Designing a minibinder against dephospho-CoA kinase

The target is dephospho-CoA kinase from Mycoplasmatota, possibly a single domain of it.

Target sequence: MVAIIGEVASGKTFFVNQLKEMGYKVFISDEYVNFLYEKNDEIKNNFRKVFGDLVIQNNKISKEFLKQKIRENFEYIYTIEDMVFPHIFSHFKTQKYDFAEIPVLVSKNINFLTFFNKVINVVPSTEKLDLQRKKRNVDNSFFDALNNKNASFLAKNTLFMNIDIVNIYEYNHQNTELIKKFLIDNNILN

Starting binder sequence: SLNEKLMKLILKFIDKVDELKKEYFDKGKKDGISEELIEEFRSEKQDIEDEFSEEVKEARRSN

Predicted starting complex, target first:
């Protein structure tokens, strides 16, 4: 599979949606996590044990409740990852995708690199990144900085002795024809 | 092997950044959140990133 990583506001969602439009099978981590939070009874039971019954609202795990818990104790991020990431790992053992958008390639307890032979790093425009920072309130900017998974930094600097990384810039993914050229030029999926 | 060295460096980096995140979370609770606090965090994280990048370069030179 080909991994897709990138920081928030990098244009990653726009890029991934165009890959879907081109007919590729694309895993989107946030969509799968939403599915787990709604439909997976094992995860719901584990979250209830850790966070109490109020974590379940309208028969699903409440993301807003979790956001509040993380702001009370930042270490809850690691607890959540430990309960969720094994389900993603197991899913990749049985389901094949052309591309997988994921927040992290390596964490303390799990290594997703075994599923990937290439990584696309979506590089944000400096201009759009600066604009986003100016629009966010200071509290949200702080917690976003703390919640950064560092996948893009690690990809650029180390992990790819056996895995190719390529950067894609805004001018390469403005439409599906430019994306097609990028994929061909970088020998991605032939 | 180089891959084992790199994985050890990655885990060391993750640990250092996690410790920094805990430190700055606690500062935010104690002293309040400000743009100055965010910039201090980013600056110290950059130092950790620079150290990691040099360690990776050194590991590659040794192999």
């Amino acid at each position: 599979m080909v991994a897709i990583i990138g920081e928030v506001a990098s244009g990653k969602t726009f890029f991934v949606n165009q890959l879907k439009e081109m007919g590729y099978k694309v895993f989107i981590s946030d969509e799968y996590v939403n599915f787990l939070y709604e439909k997976n009874d094992e995860i719901k039971n584990n979250f209830r044990k850790v966070f109490g019954d109020l974590v379940i609202q309208n028969n699903k795990i409440s993301k807003e409740f979790l956001k509040q818990k993380i702001r009370e104790n930042f270490e809850y991020i690691y607890t959540i990852e430990d309960m969720v990431f094994p389900h993603i790992f197991s899913h990749f053992k049985t389901q094949k995708y052309d591309f997988a958008e994921i927040p992290v390639l390596v964490s303390k307890n799990i290594n997703f690199l075994t599923f990937f032979n290439k990584v696309i790093n979506v590089v944000p425009s400096t201009e759009k990144l600066d604009l986003q920072r100016k629009k966010r309130n200071v509290d949200n900017s702080f917690f976003d900085a703390l919640n950064n998974k560092n996948a893009s930094f690690l990809a650029k600097n180390t992990l790819f002795m056996n895995i190719d990384i390529v950067n894609i810039y805004e001018y390469n993914h403005q439409n599906t024809e430019l994306i097609k050229k990028f994929l061909i030029d970088n020998n991605i999926l032939n | 092997s180089l891959n084992e060295k790199l994985m050890k460096l990655i885990l060391k980096f993750i640990d250092k950044v996690d410790e920094l995140k805990k430190e700055y979370f606690d500062k935010g609770k104690k002293d309040g959140i400000s743009e100055e606090l965010i910039e201090e965090f980013r600056s110290e994280k950059q130092d950790i990133e620079d150290e990691f990048s040099e360690e990776v370069k050194e590991a590659r030179r040794s192999n």

All structures and binding outcomes here are computed predictions, and none has been tested by experiment.

Round 1. Gain, loss or no change from Lys21Gln/Ile38Val/Ser62Lys in the binder? Prediction: no change. In helix 1, Gln21 keeps the lysine's contacts with target Phe74 and Leu146, but trades a hydrogen bond to the Asn148 backbone for one to Tyr78, perhaps an even exchange. In helix 2, the smaller Val38 still reaches target Ser141 and Phe142, while position 62 makes no lasting contact. The starting design remains the parent sequence.

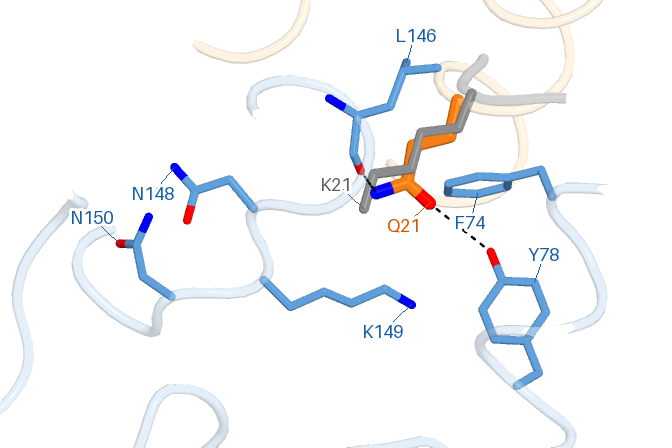
Lys21Gln near target Phe74, Tyr78, Leu146 and Asn148, with the old side chain gray, the new one orange and target residues blue. In every panel, a dashed line is a polar contact in that particular model; the description keeps to bonds found in a majority of the models.

Round 2. Does the Glu35Leu/Ile38Leu/Phe41Trp variant bind less or more avidly than the parent sequence? Prediction: less avidly. Along binder helix 2, Leu35 only grazes target Val138, Leu38 keeps Phe142 but loses Ser141, and Trp41 finds no partners beyond the phenylalanine's Ala145 and Leu146. Greasier or bulkier side chains seem to offer little unless their shapes fit. The parent sequence stays.

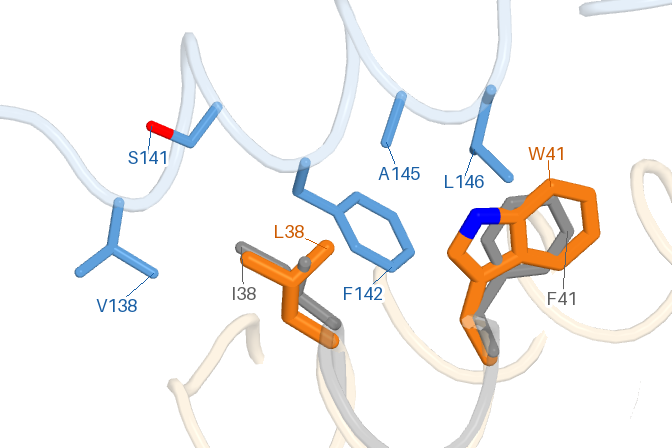
Ile38Leu and Phe41Trp beside target Ser141, Phe142, Ala145 and Leu146.

Round 3. What is the binding outcome of Asp18Tyr/Lys21Gln/Ile38Val? Prediction: an improvement. In binder helix 1, Asp18 touched only target Tyr78, with a hydrogen bond. Tyr18 lies against Phe74, Glu75 and Tyr78 and hydrogen-bonds to Glu75, a ring with a polar tip suiting this aromatic and acidic patch. The other two substitutions behave as in round 1, so tyrosine is the likeliest cause. All three enter the parent sequence.

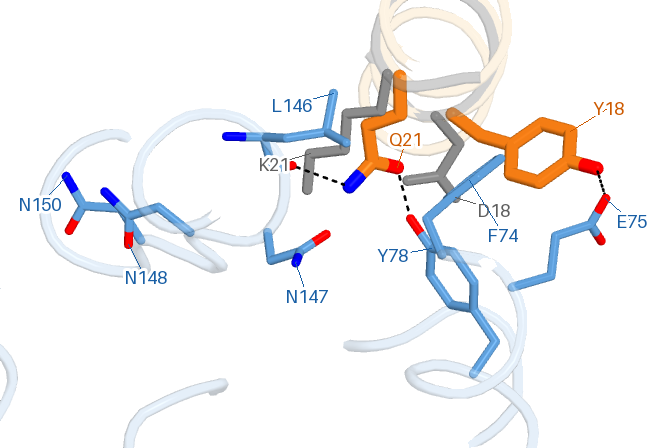
Asp18Tyr and Lys21Gln with target Phe74, Glu75, Tyr78 and Leu146.

Round 4. What should we expect from Tyr18Asp/Phe25His? Prediction: probably diminished binding. Binder Asp18 forms a salt bridge with target Lys108 but gives up Phe74 and Glu75. Further along helix 1, His25 hydrogen-bonds to the target's Arg71 backbone and keeps Phe74 and Leu146, yet covers less surface than phenylalanine. The new polar bonds apparently cannot repay the lost aromatic packing. Neither substitution is kept.

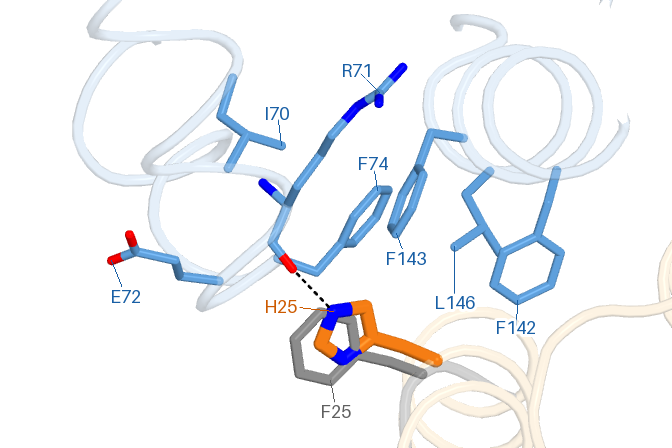
Phe25His among target Arg71, Glu72, Phe74, Phe143 and Leu146.

Round 5. Gain, loss or no change from Asn3Tyr/Ile33Ala/Glu49Ala? Prediction: a large loss. Ile33, in the binder's connecting loop, touched target Val138, Asp139, Phe142 and Phe143, whereas alanine reaches only Phe142. In helix 2, Ala49 lets go of target Phe153. Tyr3, early in helix 1, adds a hydrogen bond to target Asn111, but the two shortened side chains probably cost more. The parent sequence stands.

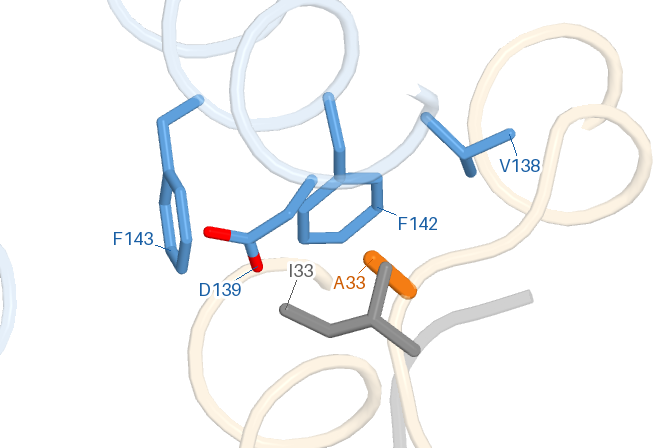
Ile33Ala facing target Val138, Asp139, Phe142 and Phe143.

Round 6. Will Leu11Met/Lys45Leu bind less or more avidly than the parent sequence? Prediction: about equally avidly. In binder helix 1, Met11 settles against target Lys108, which leucine only brushed. In helix 2, Leu45 cannot make the lysine's hydrogen bond to the target's Asn148 backbone. The effects may cancel, or both may be small. Neither substitution is carried forward.

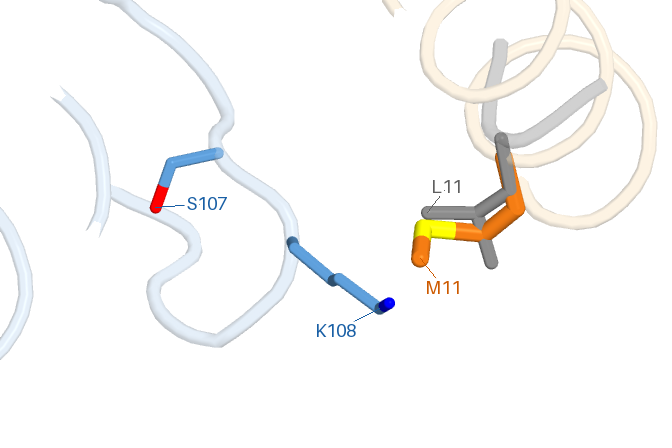
Leu11Met next to target Ser107 and Lys108.

Round 7. What is the binding outcome of Gly28Met/Lys45Gln/Phe52Asn? Prediction: a large reduction. In binder helix 2, Phe52 rested against target Phe153 and Leu154, and the small, polar asparagine largely abandons this hydrophobic patch, a plausible cause. Gln45 moves its hydrogen bond from target Asn148 to Asn150. Met28, in helix 1, leans on target Phe142, but binder Leu37 loses that contact, so crowding may contribute. The parent sequence is unchanged.

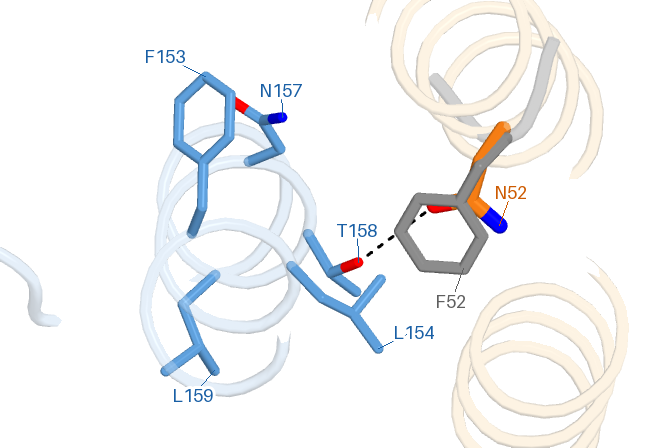
Phe52Asn near target Phe153, Leu154 and Thr158.

Round 8. What is the expected outcome of Lys8Glu/Glu40Met? Prediction: probably improved binding. Neither position 8 in binder helix 1 nor position 40 in helix 2 touches the target steadily, before or after. Elsewhere, binder Leu6, Phe52 and Ser53 pick up target Met161, Phe160 and Lys156, respectively. Those contacts also appeared in round 6 without benefit, so they do not explain the result. Both substitutions join the parent sequence.

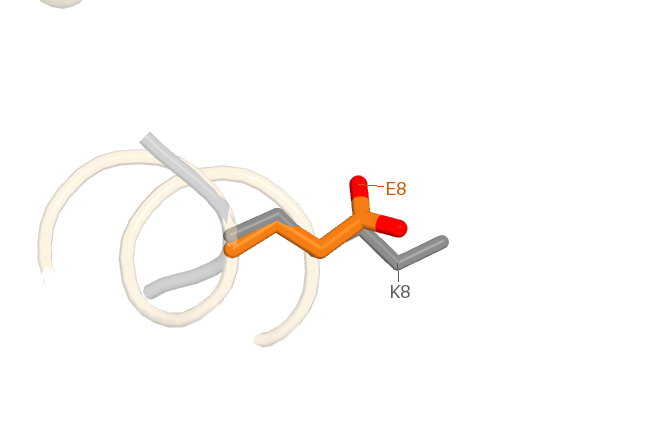
Lys8Glu, with no target residue close enough to be drawn.

Round 9. Gain, loss or no change from Asp15Glu/Phe41Met/Ile48Leu? Prediction: a gain. In binder helix 2, Met41 keeps target Ala145 and Leu146 and adds Phe142, perhaps because a flexible chain follows this surface better than a rigid ring. Position 15 in helix 1 and position 48 in helix 2 have no stable target contact either way, though indirect effects are possible. All three pass into the parent sequence.

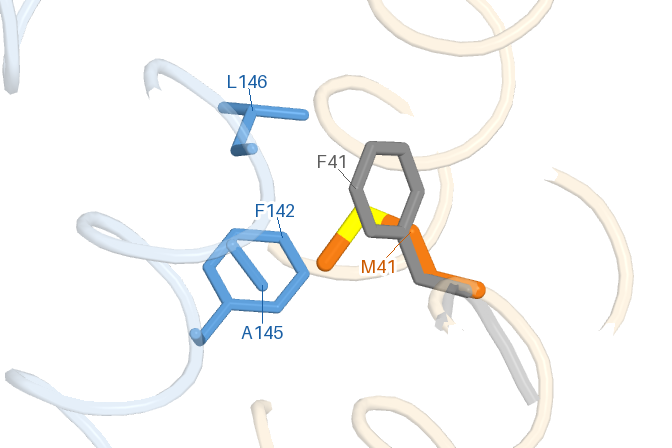
Phe41Met against target Phe142, Ala145 and Leu146.

Round 10. Does Gln21Lys/Arg42Phe bind less or more avidly than the parent sequence? Prediction: less avidly. Binder Lys21 regains the hydrogen bond to the target's Asn148 backbone but loses Tyr78. In helix 2, Arg42 lay against target Arg133 despite their like charges, while Phe42 touches Ala145 instead and binder Met41 loses that contact. Removing an apparent repulsion need not help if packing goes with it. Both substitutions are dropped.

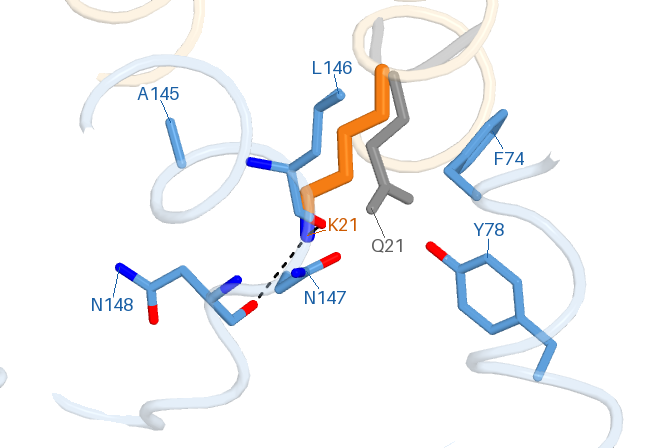
Gln21Lys beside target Phe74, Tyr78, Leu146 and Asn148.

Round 11. What is the binding outcome of Leu6Val/Glu35Gln? Prediction: a reduction. Early in binder helix 1, leucine spanned target Phe160 and Met161, but the shorter valine reaches only Phe160. In helix 2, Gln35 hardly meets target Val138, which glutamate contacted. Packing thins at both ends of the interface, and either end could be responsible. We keep the parent sequence.

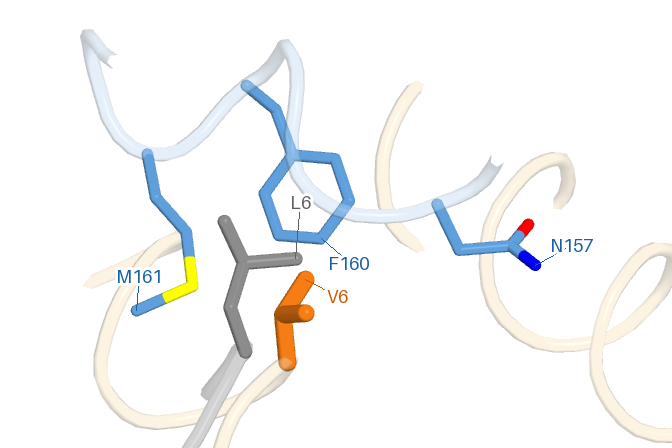
Leu6Val near target Phe160 and Met161.

Round 12. What should we expect from Gln21Ile/Lys22Glu/Phe25Arg? Prediction: probably much diminished binding. The variant cannot be placed reliably on the target, so its contacts are unknown. All three helix 1 residues of the binder previously touched target Phe74. Isoleucine cannot make Gln21's hydrogen bonds, Glu22 could repel target Glu75, and Arg25 brings charge to a largely hydrophobic site, but these are only chemical guesses. None is retained.

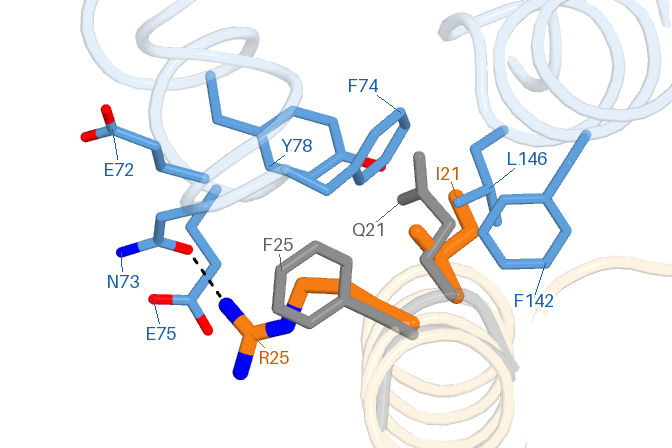
Gln21Ile and Phe25Arg with target Phe74, Tyr78 and Leu146.

Round 13. Gain, loss or no change from Lys22Arg/Arg42Lys? Prediction: a large loss. Binder Arg22 keeps target Phe74 and adds a salt bridge to Glu75. Binder Lys42 leaves target Arg133 for Ala145, and Gln21 no longer nestles against Tyr78. As in round 10, replacing Arg42 accompanies a predicted decline, hinting that its flat guanidinium group fits here. Still, the contacts hardly explain so large an effect. The parent sequence stays.

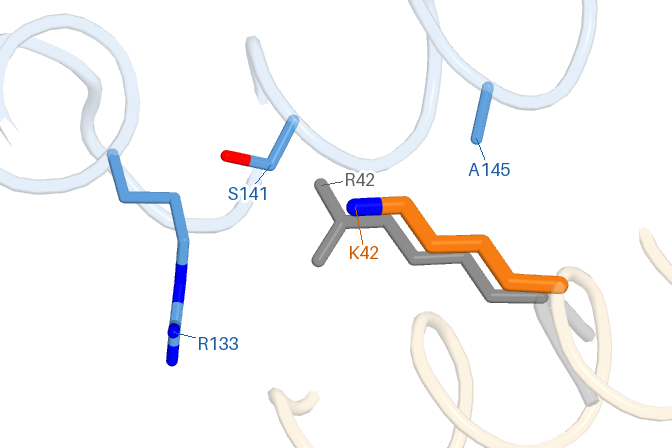
Arg42Lys near target Arg133, Ser141 and Ala145.

Round 14. Will Gln21Arg/Met41Phe bind less or more avidly than the parent sequence? Prediction: less avidly. Binder Arg21 hydrogen-bonds to target Tyr78 and the Leu146 and Asn148 backbones, but brings its positive charge close to Lys149. Binder Phe41 loses methionine's contact with target Phe142, consistent with round 9. Repulsion, poorer packing or both may outweigh the added hydrogen bonding. Neither substitution is adopted.

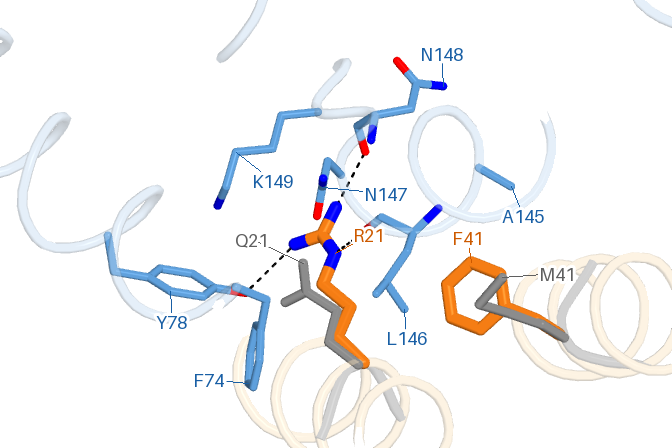
Gln21Arg and Met41Phe with target Tyr78, Ala145, Leu146 and Lys149.

Round 15. What is the binding outcome of Phe25Met/Arg60Phe? Prediction: a large reduction. Binder Met25 keeps target Phe74 and gains Phe143, but loses Glu72, Asn73 and Leu146, suggesting that this site prefers a broad ring. Late in helix 2, Phe60 still touches target Leu159 but cannot hydrogen-bond to its backbone as arginine did. Either change could matter, and the parent sequence is retained.

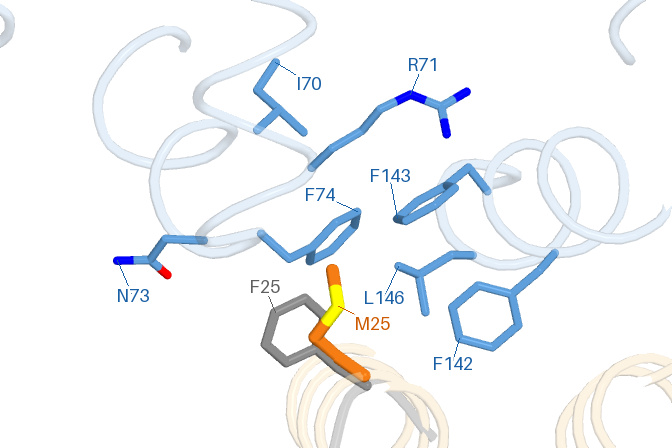
Phe25Met among target Asn73, Phe74, Phe143 and Leu146.

The best design is the one from round 9, carrying Lys8Glu/Asp15Glu/Asp18Tyr/Lys21Gln/Ile38Val/Glu40Met/Phe41Met/Ile48Leu. It is predicted to bind far better than the starting design, and its interface is modelled with confidence.

Final binder sequence: SLNEKLMELILKFIEKVYELQKEYFDKGKKDGISEELVEMMRSEKQDLEDEFSEEVKEARRSN

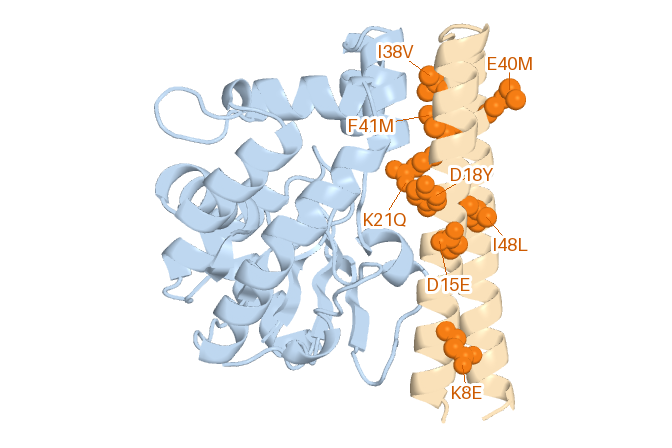
The final complex, with the target pale blue, the binder pale orange and side chains that differ from the start as orange spheres.

What, then, does this target want? Every round changed several residues, so individual preferences are inferences. Around target Phe74, Glu75, Tyr78 and Leu146, the predictions favor aromatic binder residues, Tyr18 and Phe25, with a neutral hydrogen-bonding Gln21 between them. Along target Val138 to Leu146, they favor a branched hydrophobic Ile33, valine or isoleucine at 38 and a flexible Met41. At target Phe153, Leu154, Phe160 and Met161, they favor full-sized nonpolar side chains, Phe52 and Leu6. Binder Glu35, Arg42, Glu49 and Arg60 appear worth keeping too.

The predictions argue against shrinking the hydrophobic anchors, replacing Phe25, putting a bulky ring at 41 or bringing positive charge close to target Lys149. Above all, they discourage trading close packing for an extra hydrogen bond or salt bridge.